# Shaping a minibinder against an archaeal cupin domain

The surface this binder covers combines the face of a β-sheet, neighbouring loops and the target's C-terminal tail, with hydrophobic side chains lying among polar and charged ones. The target is a cupin type-2 domain-containing protein from Candidatus Bathyarchaeota archaeon.

Target sequence: MTKLGIQVIEPETVIATDGVEDAVIDSVSNGATDTRGLSISVVRFPRGIRRPWSSHPQDQYAWIISGTGVIASEDGEVKLTSGTLVFIPANTMHQHGASYEAAMTQLSIIGGDKPRDTRLSFF

Starting minibinder, 66 residues: MKSYEEIYEEAKKEAEKYILDPYSKFYRDVKSVLSEADDYTSVKYDGKFYLVFYLDGKYYAKEVER

Predicted starting complex, target first:
Amino acid sequence: MTKLGIQVIEPETVIATDGVEDAVIDSVSNGATDTRGLSISVVRFPRGIRRPWSSHPQDQYAWIISGTGVIASEDGEVKLTSGTLVFIPANTMHQHGASYEAAMTQLSIIGGDKPRDTRLSFF
Amino acid sequence: MKSYEEIYEEAKKEAEKYILDPYSKFYRDVKSVLSEADDYTSVKYDGKFYLVFYLDGKYYAKEVER
Repeated sequence: MTKLGIQVIEPETVIATDGVEDAVIDSVSNGATDTRGLSISVVRFPRGIRRPWSSHPQDQYAWIISGTGVIASEDGEVKLTSGTLVFIPANTMHQHGASYEAAMTQLSIIGGDKPRDTRLSFF
Repeated sequence: MKSYEEIYEEAKKEAEKYILDPYSKFYRDVKSVLSEADDYTSVKYDGKFYLVFYLDGKYYAKEVER
């Protein structure tokens, strides 16, 4: 740490593919386990690979770094090229992936206020 | 009346039946989603909806209604 609190963060690979069918995720900041309040990841999708449909209570931005991405909602899907920023509102059921034309890398930013330990409500 | 600590420990014990098998595809998919979202979320998997979460080195999924 510096005197100014500036940190250089090396990403940590938290999901590694054993084959071609999984996205690879490098975590930069994990908002659940650190004090920065944002979850920031670099996510690399092989060609044609999509993650499960999901929704979460935080807003998300996804920046397409390279390749051709796909993002889907219940209303349809959009193909995205590099340099595109996507905003996904909280609680929107959505799916991320790479198109069949190219592998895709995105920068994911998820943030917002978190409920206090809501995991008890699962049960 | 139970204390918060007692309620929490009972919930963790109940949650044990929802622990995902780390060798399953569903575990990998849930881990992928939660690695980005980092807390708890809803997933749609095989036509069903789940609340999923991570706690103390384990991933959990409980089927819910939409």

All structures and binding effects described here were predicted by computation, not measured.

At the start, the binder's second helix lay against target Ile15, Arg51, Pro52 and Ile110. Its first strand paired with the backbone of target Trp53 and Ser55, while its first helix and remaining strands met the tail. Each variant was built on, and compared with, the best design so far, called the current lead.

## 1. Tyr4→Val and Ala37→Leu

With Tyr4→Val and Ala37→Leu, computed binding went up. In the loop after the binder's second helix, Ala37 had only grazed the target, whereas leucine reached target His56 and Ile110. In the first helix, Val4 gave up tyrosine's contact with target Leu120. The added hydrophobic packing at 37 is the likelier benefit, though the pair was tested together. Both substitutions were carried forward.

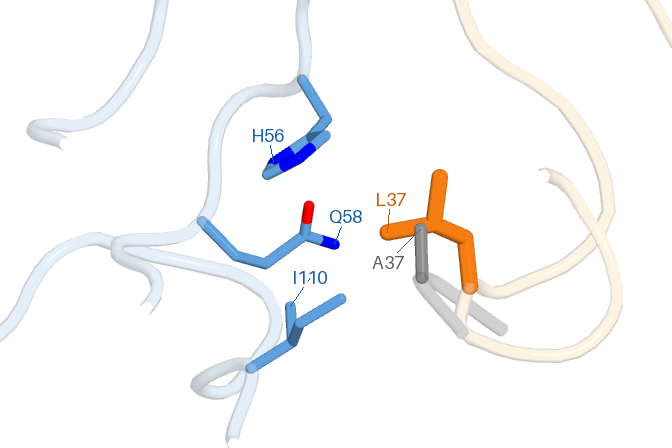
Ala37→Leu beside target His56, Gln58 and Ile110, with the old side chain gray, the new one orange and target residues blue. Here and below, any dashes link polar atoms that lie close in one sampled model; the discussion ignores those that don't recur across predictions.

## 2. Ser32→Phe and Val33→Ser

Predicted affinity decreased sharply with Ser32→Phe and Val33→Ser, and no reliable complex emerged. In the binder's second helix, Ser32 had hydrogen-bonded to target Arg51, and Val33 had rested on target Pro52 and Ser54. Phenylalanine has no hydroxyl and serine offers little nonpolar surface, so either change could have been responsible.

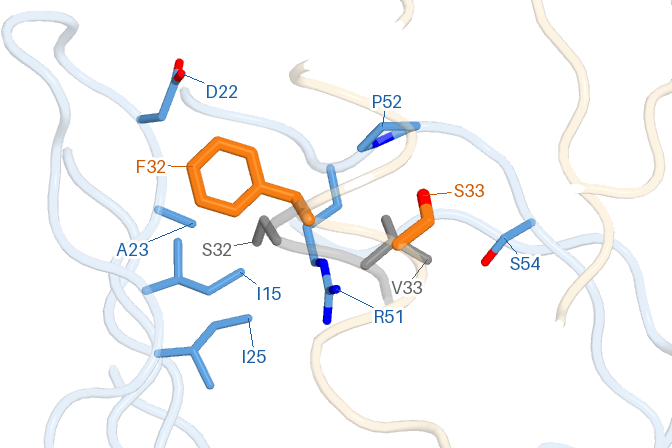
Ser32→Phe and Val33→Ser near target Asp22, Arg51, Pro52 and Ser54.

## 3. Lys25→Tyr and Lys44→Asp

The variant carrying Lys25→Tyr and Lys44→Asp ranked far worse and could not be placed dependably on the target. Binder Lys25, in the second helix, had only brushed target Glu21, while Lys44, in the first strand, paired with target Trp53 through its backbone. Aspartate is a poor strand former and may have weakened that pairing; losing positive charge near Glu21 is another possibility.

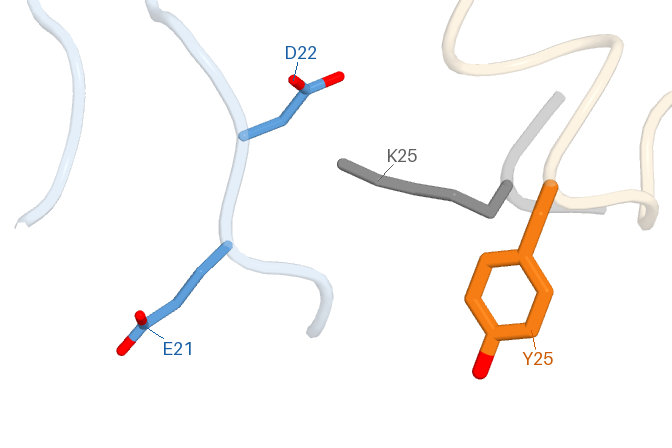
Lys25→Tyr near target Glu21 and Asp22.

## 4. Glu36→Ala

On its own, Glu36→Ala was expected to hurt binding severely, leaving no credible bound model. From the binder's second helix, Glu36 had formed a salt bridge with target Arg51, hydrogen-bonded to Ser108 and packed against Ser41 and Ile110. Alanine removed both reach and charge, so this result alone could not say which mattered.

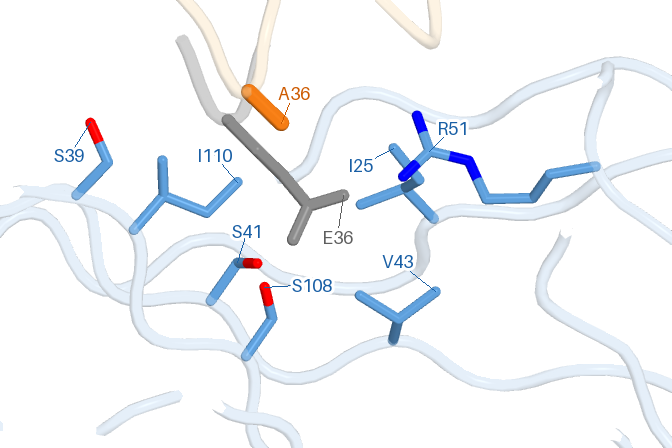
Glu36→Ala among target Ile25, Ser41, Arg51, Ser108 and Ile110.

## 5. Lys25→Met and Asp29→Glu

Computed binding fell steeply for Lys25→Met with Asp29→Glu, and the binder's placement became uncertain. Both lie in its second helix, where Asp29 had sat against target Pro52. Glutamate may be too long there, and Lys25's charge near target Glu21 was again removed, but such modest contacts do not readily explain so large a drop.

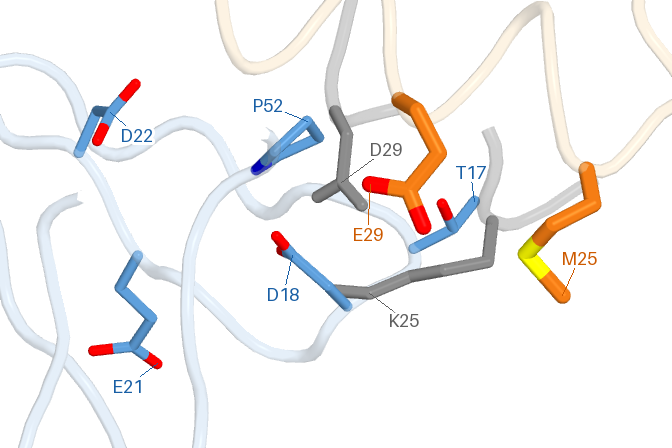
Lys25→Met and Asp29→Glu near target Glu21, Asp22 and Pro52.

## 6. Thr41→Ala

Thr41→Ala brought a large increase in predicted affinity. Threonine, in the binder's first strand, had hydrogen-bonded to the backbone of target Ser55; alanine only skimmed Ser55 and His56. The contacts do not account for the gain, though a smaller side chain may let the paired strands settle more comfortably. Ala41 joined the current lead.

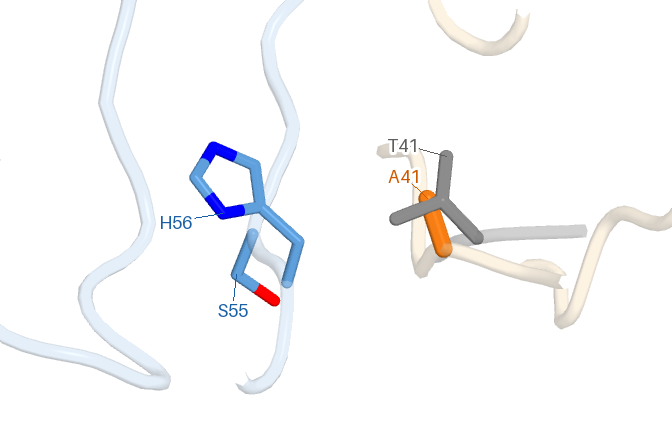
Thr41→Ala beside target Ser55 and His56.

## 7. Glu5→Val and Glu36→Tyr

Combining Glu5→Val with Glu36→Tyr ranked worse. Val5, in the binder's first helix, picked up a contact with target Leu120. Tyr36 still touched target Ile25 and Ile110 but lost glutamate's interactions with Ser41, Arg51 and Ser108, and the binder moved. A rigid ring may fit this site poorly, although its effect was not isolated.

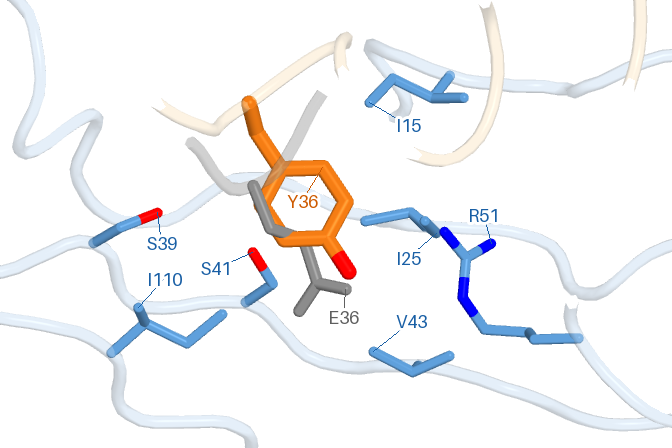
Glu36→Tyr among target Ile25, Ser41, Val43, Arg51 and Ile110.

## 8. Tyr40→Asn

Tyr40→Asn sent computed binding far down. Tyr40, which opens the binder's first strand, had by now settled against target Pro57. Asparagine instead hydrogen-bonded to target Thr118, and the binder shifted, bringing its first helix onto Leu120 and Phe123 of the target's tail. Aromatic rings stack well on proline, and the new contacts apparently could not replace that packing.

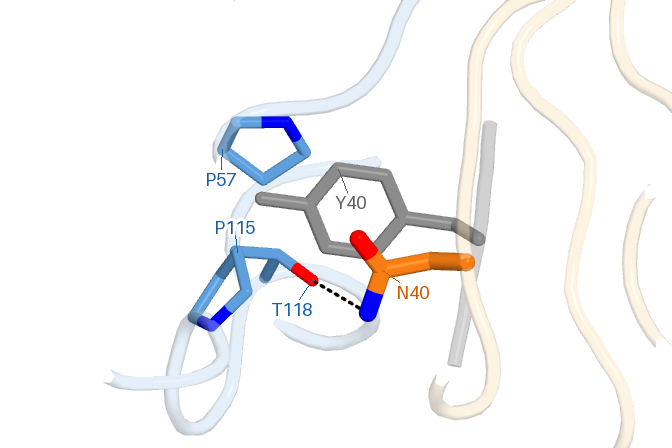
Tyr40→Asn near target Pro57, Pro115 and Thr118.

## 9. Tyr40→Leu and Phe49→Leu

Making both Tyr40→Leu and Phe49→Leu greatly decreased predicted affinity. Leu40 scarcely reached target Pro57, and Leu49, in the binder's second strand, lost most of phenylalanine's contact with target Met93. The binder also changed position. Together with the asparagine result, this suggests that position 40 needs a broad ring and not just hydrophobicity, though Leu49 may share the blame.

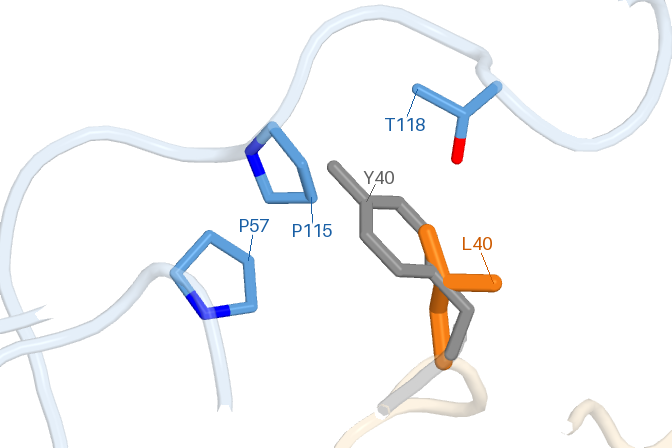
Tyr40→Leu near target Pro57, Pro115 and Thr118.

## 10. Val33→Ala and Ala41→Gln

Val33→Ala with Ala41→Gln was expected to hurt binding. Binder Ala33 no longer covered target Pro52 and Ser54, while the longer Gln41 made only glancing contact with target Ser54, Ser55 and His56. The binder shifted and gained polar contacts elsewhere. The pair plausibly removed useful packing at one position while adding unproductive bulk at the other.

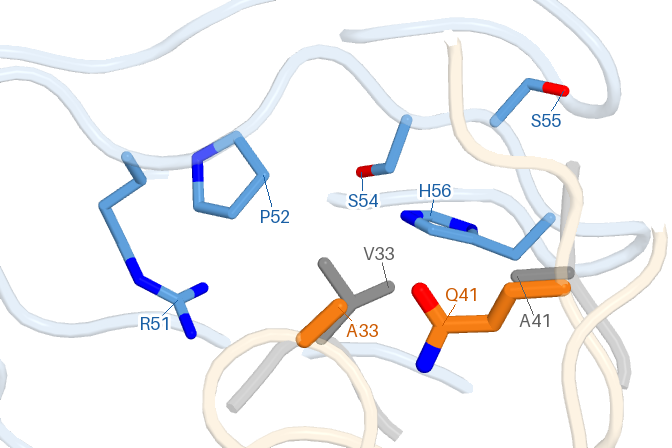
Val33→Ala and Ala41→Gln along target Arg51, Pro52, Ser54, Ser55 and His56.

## 11. Ser35→Asn and Ser42→Thr

Computed binding went down with Ser35→Asn and Ser42→Thr. In the binder's second helix, Asn35 lost serine's contact with target Ile15. In its first strand, Thr42 kept the backbone pairing with target Ser55. The binder moved, and Glu36 came away from target Ser41 and Ile110, suggesting that extra bulk at one or both positions unseated the helix.

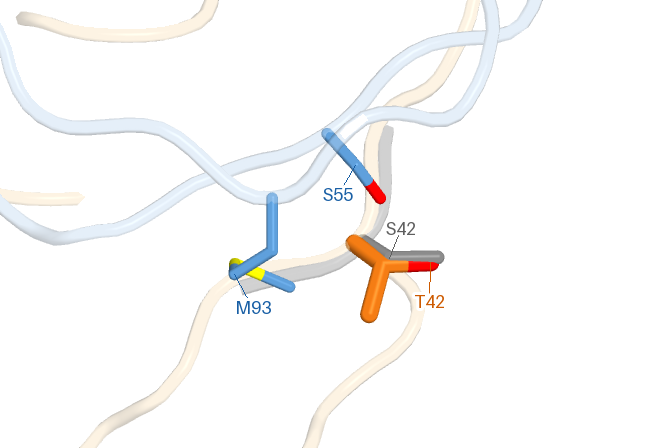
Ser42→Thr near target Ser55 and Met93.

## 12. Leu37→Ser

The single substitution Leu37→Ser ranked far worse. Where the binder's leucine had packed against target His56 and Ile110, serine made only marginal contact, and neighbouring Glu36 lost touch with target Ser41. This supports the inference from the first variant that a sizeable hydrophobic side chain suits position 37.

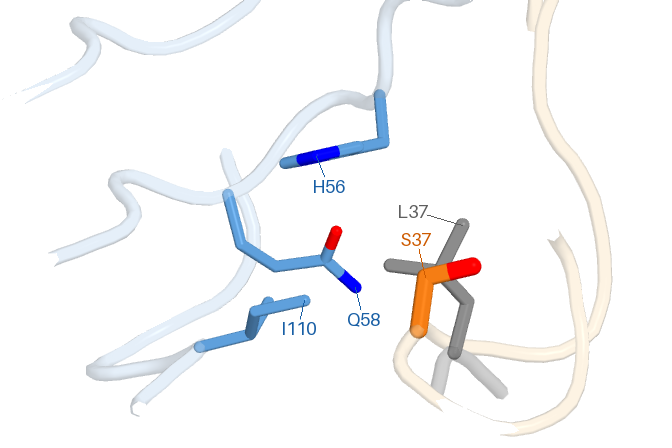
Leu37→Ser beside target His56, Gln58 and Ile110.

## 13. Glu36→Met and Ser42→Gly

Predicted affinity increased with Glu36→Met and Ser42→Gly. Binder Met36 gave up the salt bridge to target Arg51 and the hydrogen bond to Ser108, but retained Ile25 and Ile110 and reached Val43. Gly42 preserved the backbone pairing with target Ser55. Elsewhere, binder Ser32 gained a hydrogen bond to target Asp22, and binder Tyr40 and Lys44 packed against target Phe122 and Trp53, respectively.

Read alongside alanine and tyrosine, methionine suggests that position 36 needs flexible length more than charge. Neither substitution can be credited alone, and both entered the current lead.

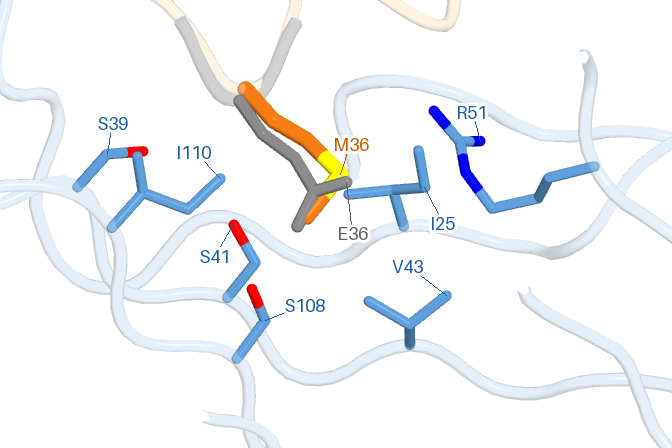
Glu36→Met among target Ile25, Val43, Arg51, Ser108 and Ile110.

## 14. Ser32→Pro and Phe49→Gln

Ser32→Pro together with Phe49→Gln lowered computed binding substantially. Binder Pro32 lost the hydrogen bonds to target Asp22 and Arg51, while Gln49 kept target Phe123 but lost Met93. The second helix slid off target Pro52 and Ile15, consistent with proline's tendency to distort helices, although losing the ring at 49 may have contributed.

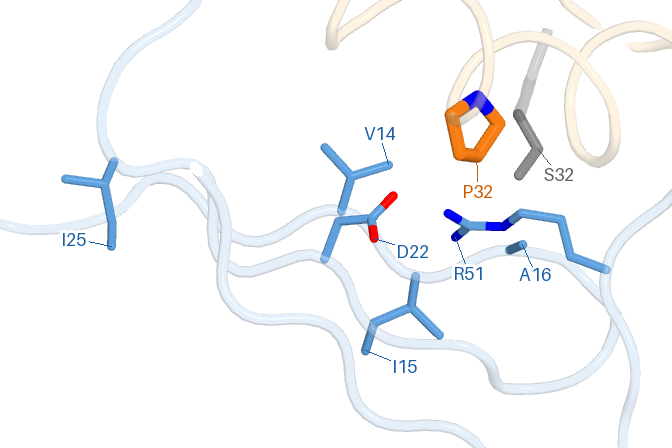
Ser32→Pro near target Ile15, Asp22 and Arg51.

## 15. Val33→Leu and Gly42→Pro

The pairing of Val33→Leu and Gly42→Pro ranked far worse, with no trustworthy bound arrangement. Proline lacks a backbone amide hydrogen, so at binder position 42 it probably disrupted strand pairing with target Ser55. Leucine may also have crowded target Pro52 and Ser54, where valine had fitted.

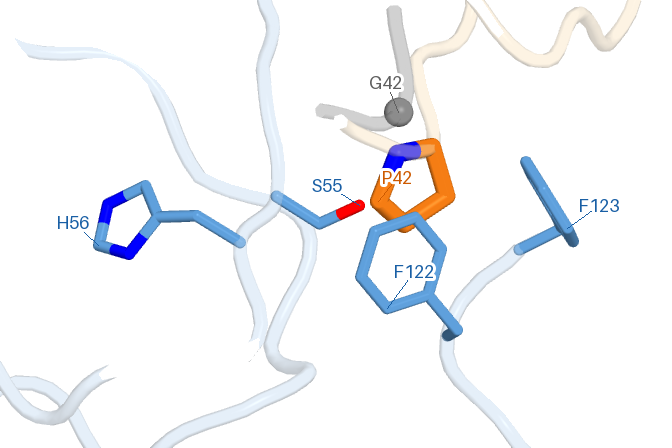
Gly42→Pro, laid onto the earlier design's bound position, near target Ser55, His56, Phe122 and Phe123.

## 16. Ser32→Glu and Ala41→Glu

Ser32→Glu plus Ala41→Glu was expected to hurt badly, and gave no convincing complex. Binder Glu32 could in principle attract target Arg51, but would also bring negative charge near target Asp22. Glu41 would put a long, charged side chain beside target Ser55 and Phe122, where alanine had sufficed. Either could explain the loss.

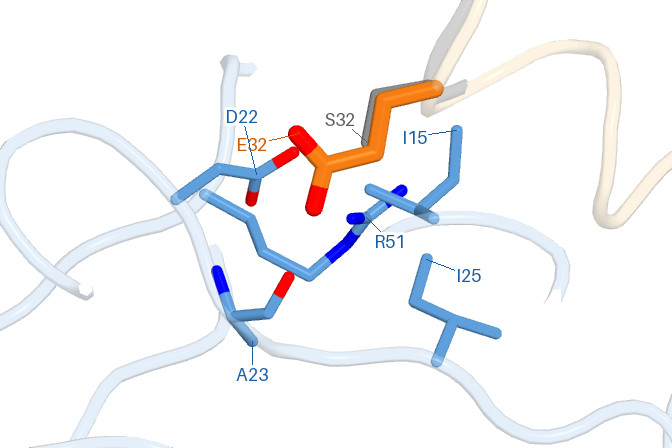
Ser32→Glu, laid onto the earlier design's bound position, near target Asp22, Ile25 and Arg51.

## The final lead

The best design was variant 13, carrying Tyr4→Val, Glu36→Met, Ala37→Leu, Thr41→Ala and Ser42→Gly. It ranked far better than the start, with a confidently predicted interface.

Final sequence: MKSVEEIYEEAKKEAEKYILDPYSKFYRDVKSVLSMLDDYAGVKYDGKFYLVFYLDGKYYAKEVER

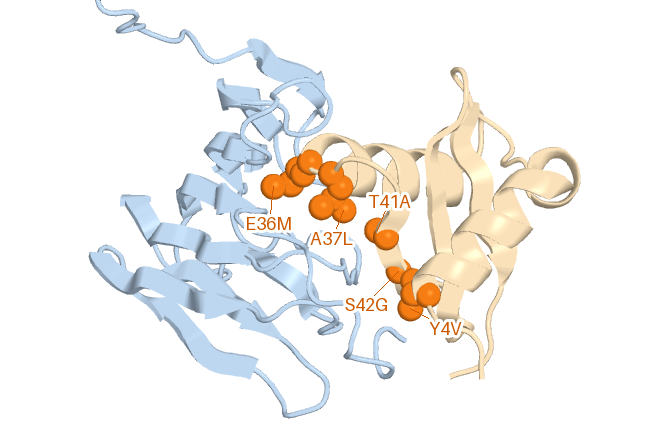
The whole final complex, with the target pale blue, the binder pale orange and side chains that differ from the start as orange spheres.

## What this target wants from a binder

Single substitutions give the firmest guidance. The predictions favor a substantial hydrophobe at binder position 37 against target His56 and Ile110, an aromatic ring at 40 against target Pro57, and a small alanine at 41. Position 36 appears to need a long, flexible side chain, with methionine reaching target Ile25, Val43 and Ile110.

Paired substitutions give more tentative advice. The predictions favor keeping binder Ser32 for hydrogen bonds to target Asp22 and Arg51, Val33 against target Pro52, and Phe49 against target Met93 and Phe123. They also favor small residues at binder positions 35 and 42, and intact backbone pairing from 42 and 44 to target Ser55 and Trp53.

They argue against shortening binder positions 36, 37 or 40 to small side chains, enlarging 32 or 41, and placing proline in the contacting helix or paired strand. Here, a close fit generally seemed to matter more to predicted binding than any particular side-chain salt bridge or hydrogen bond.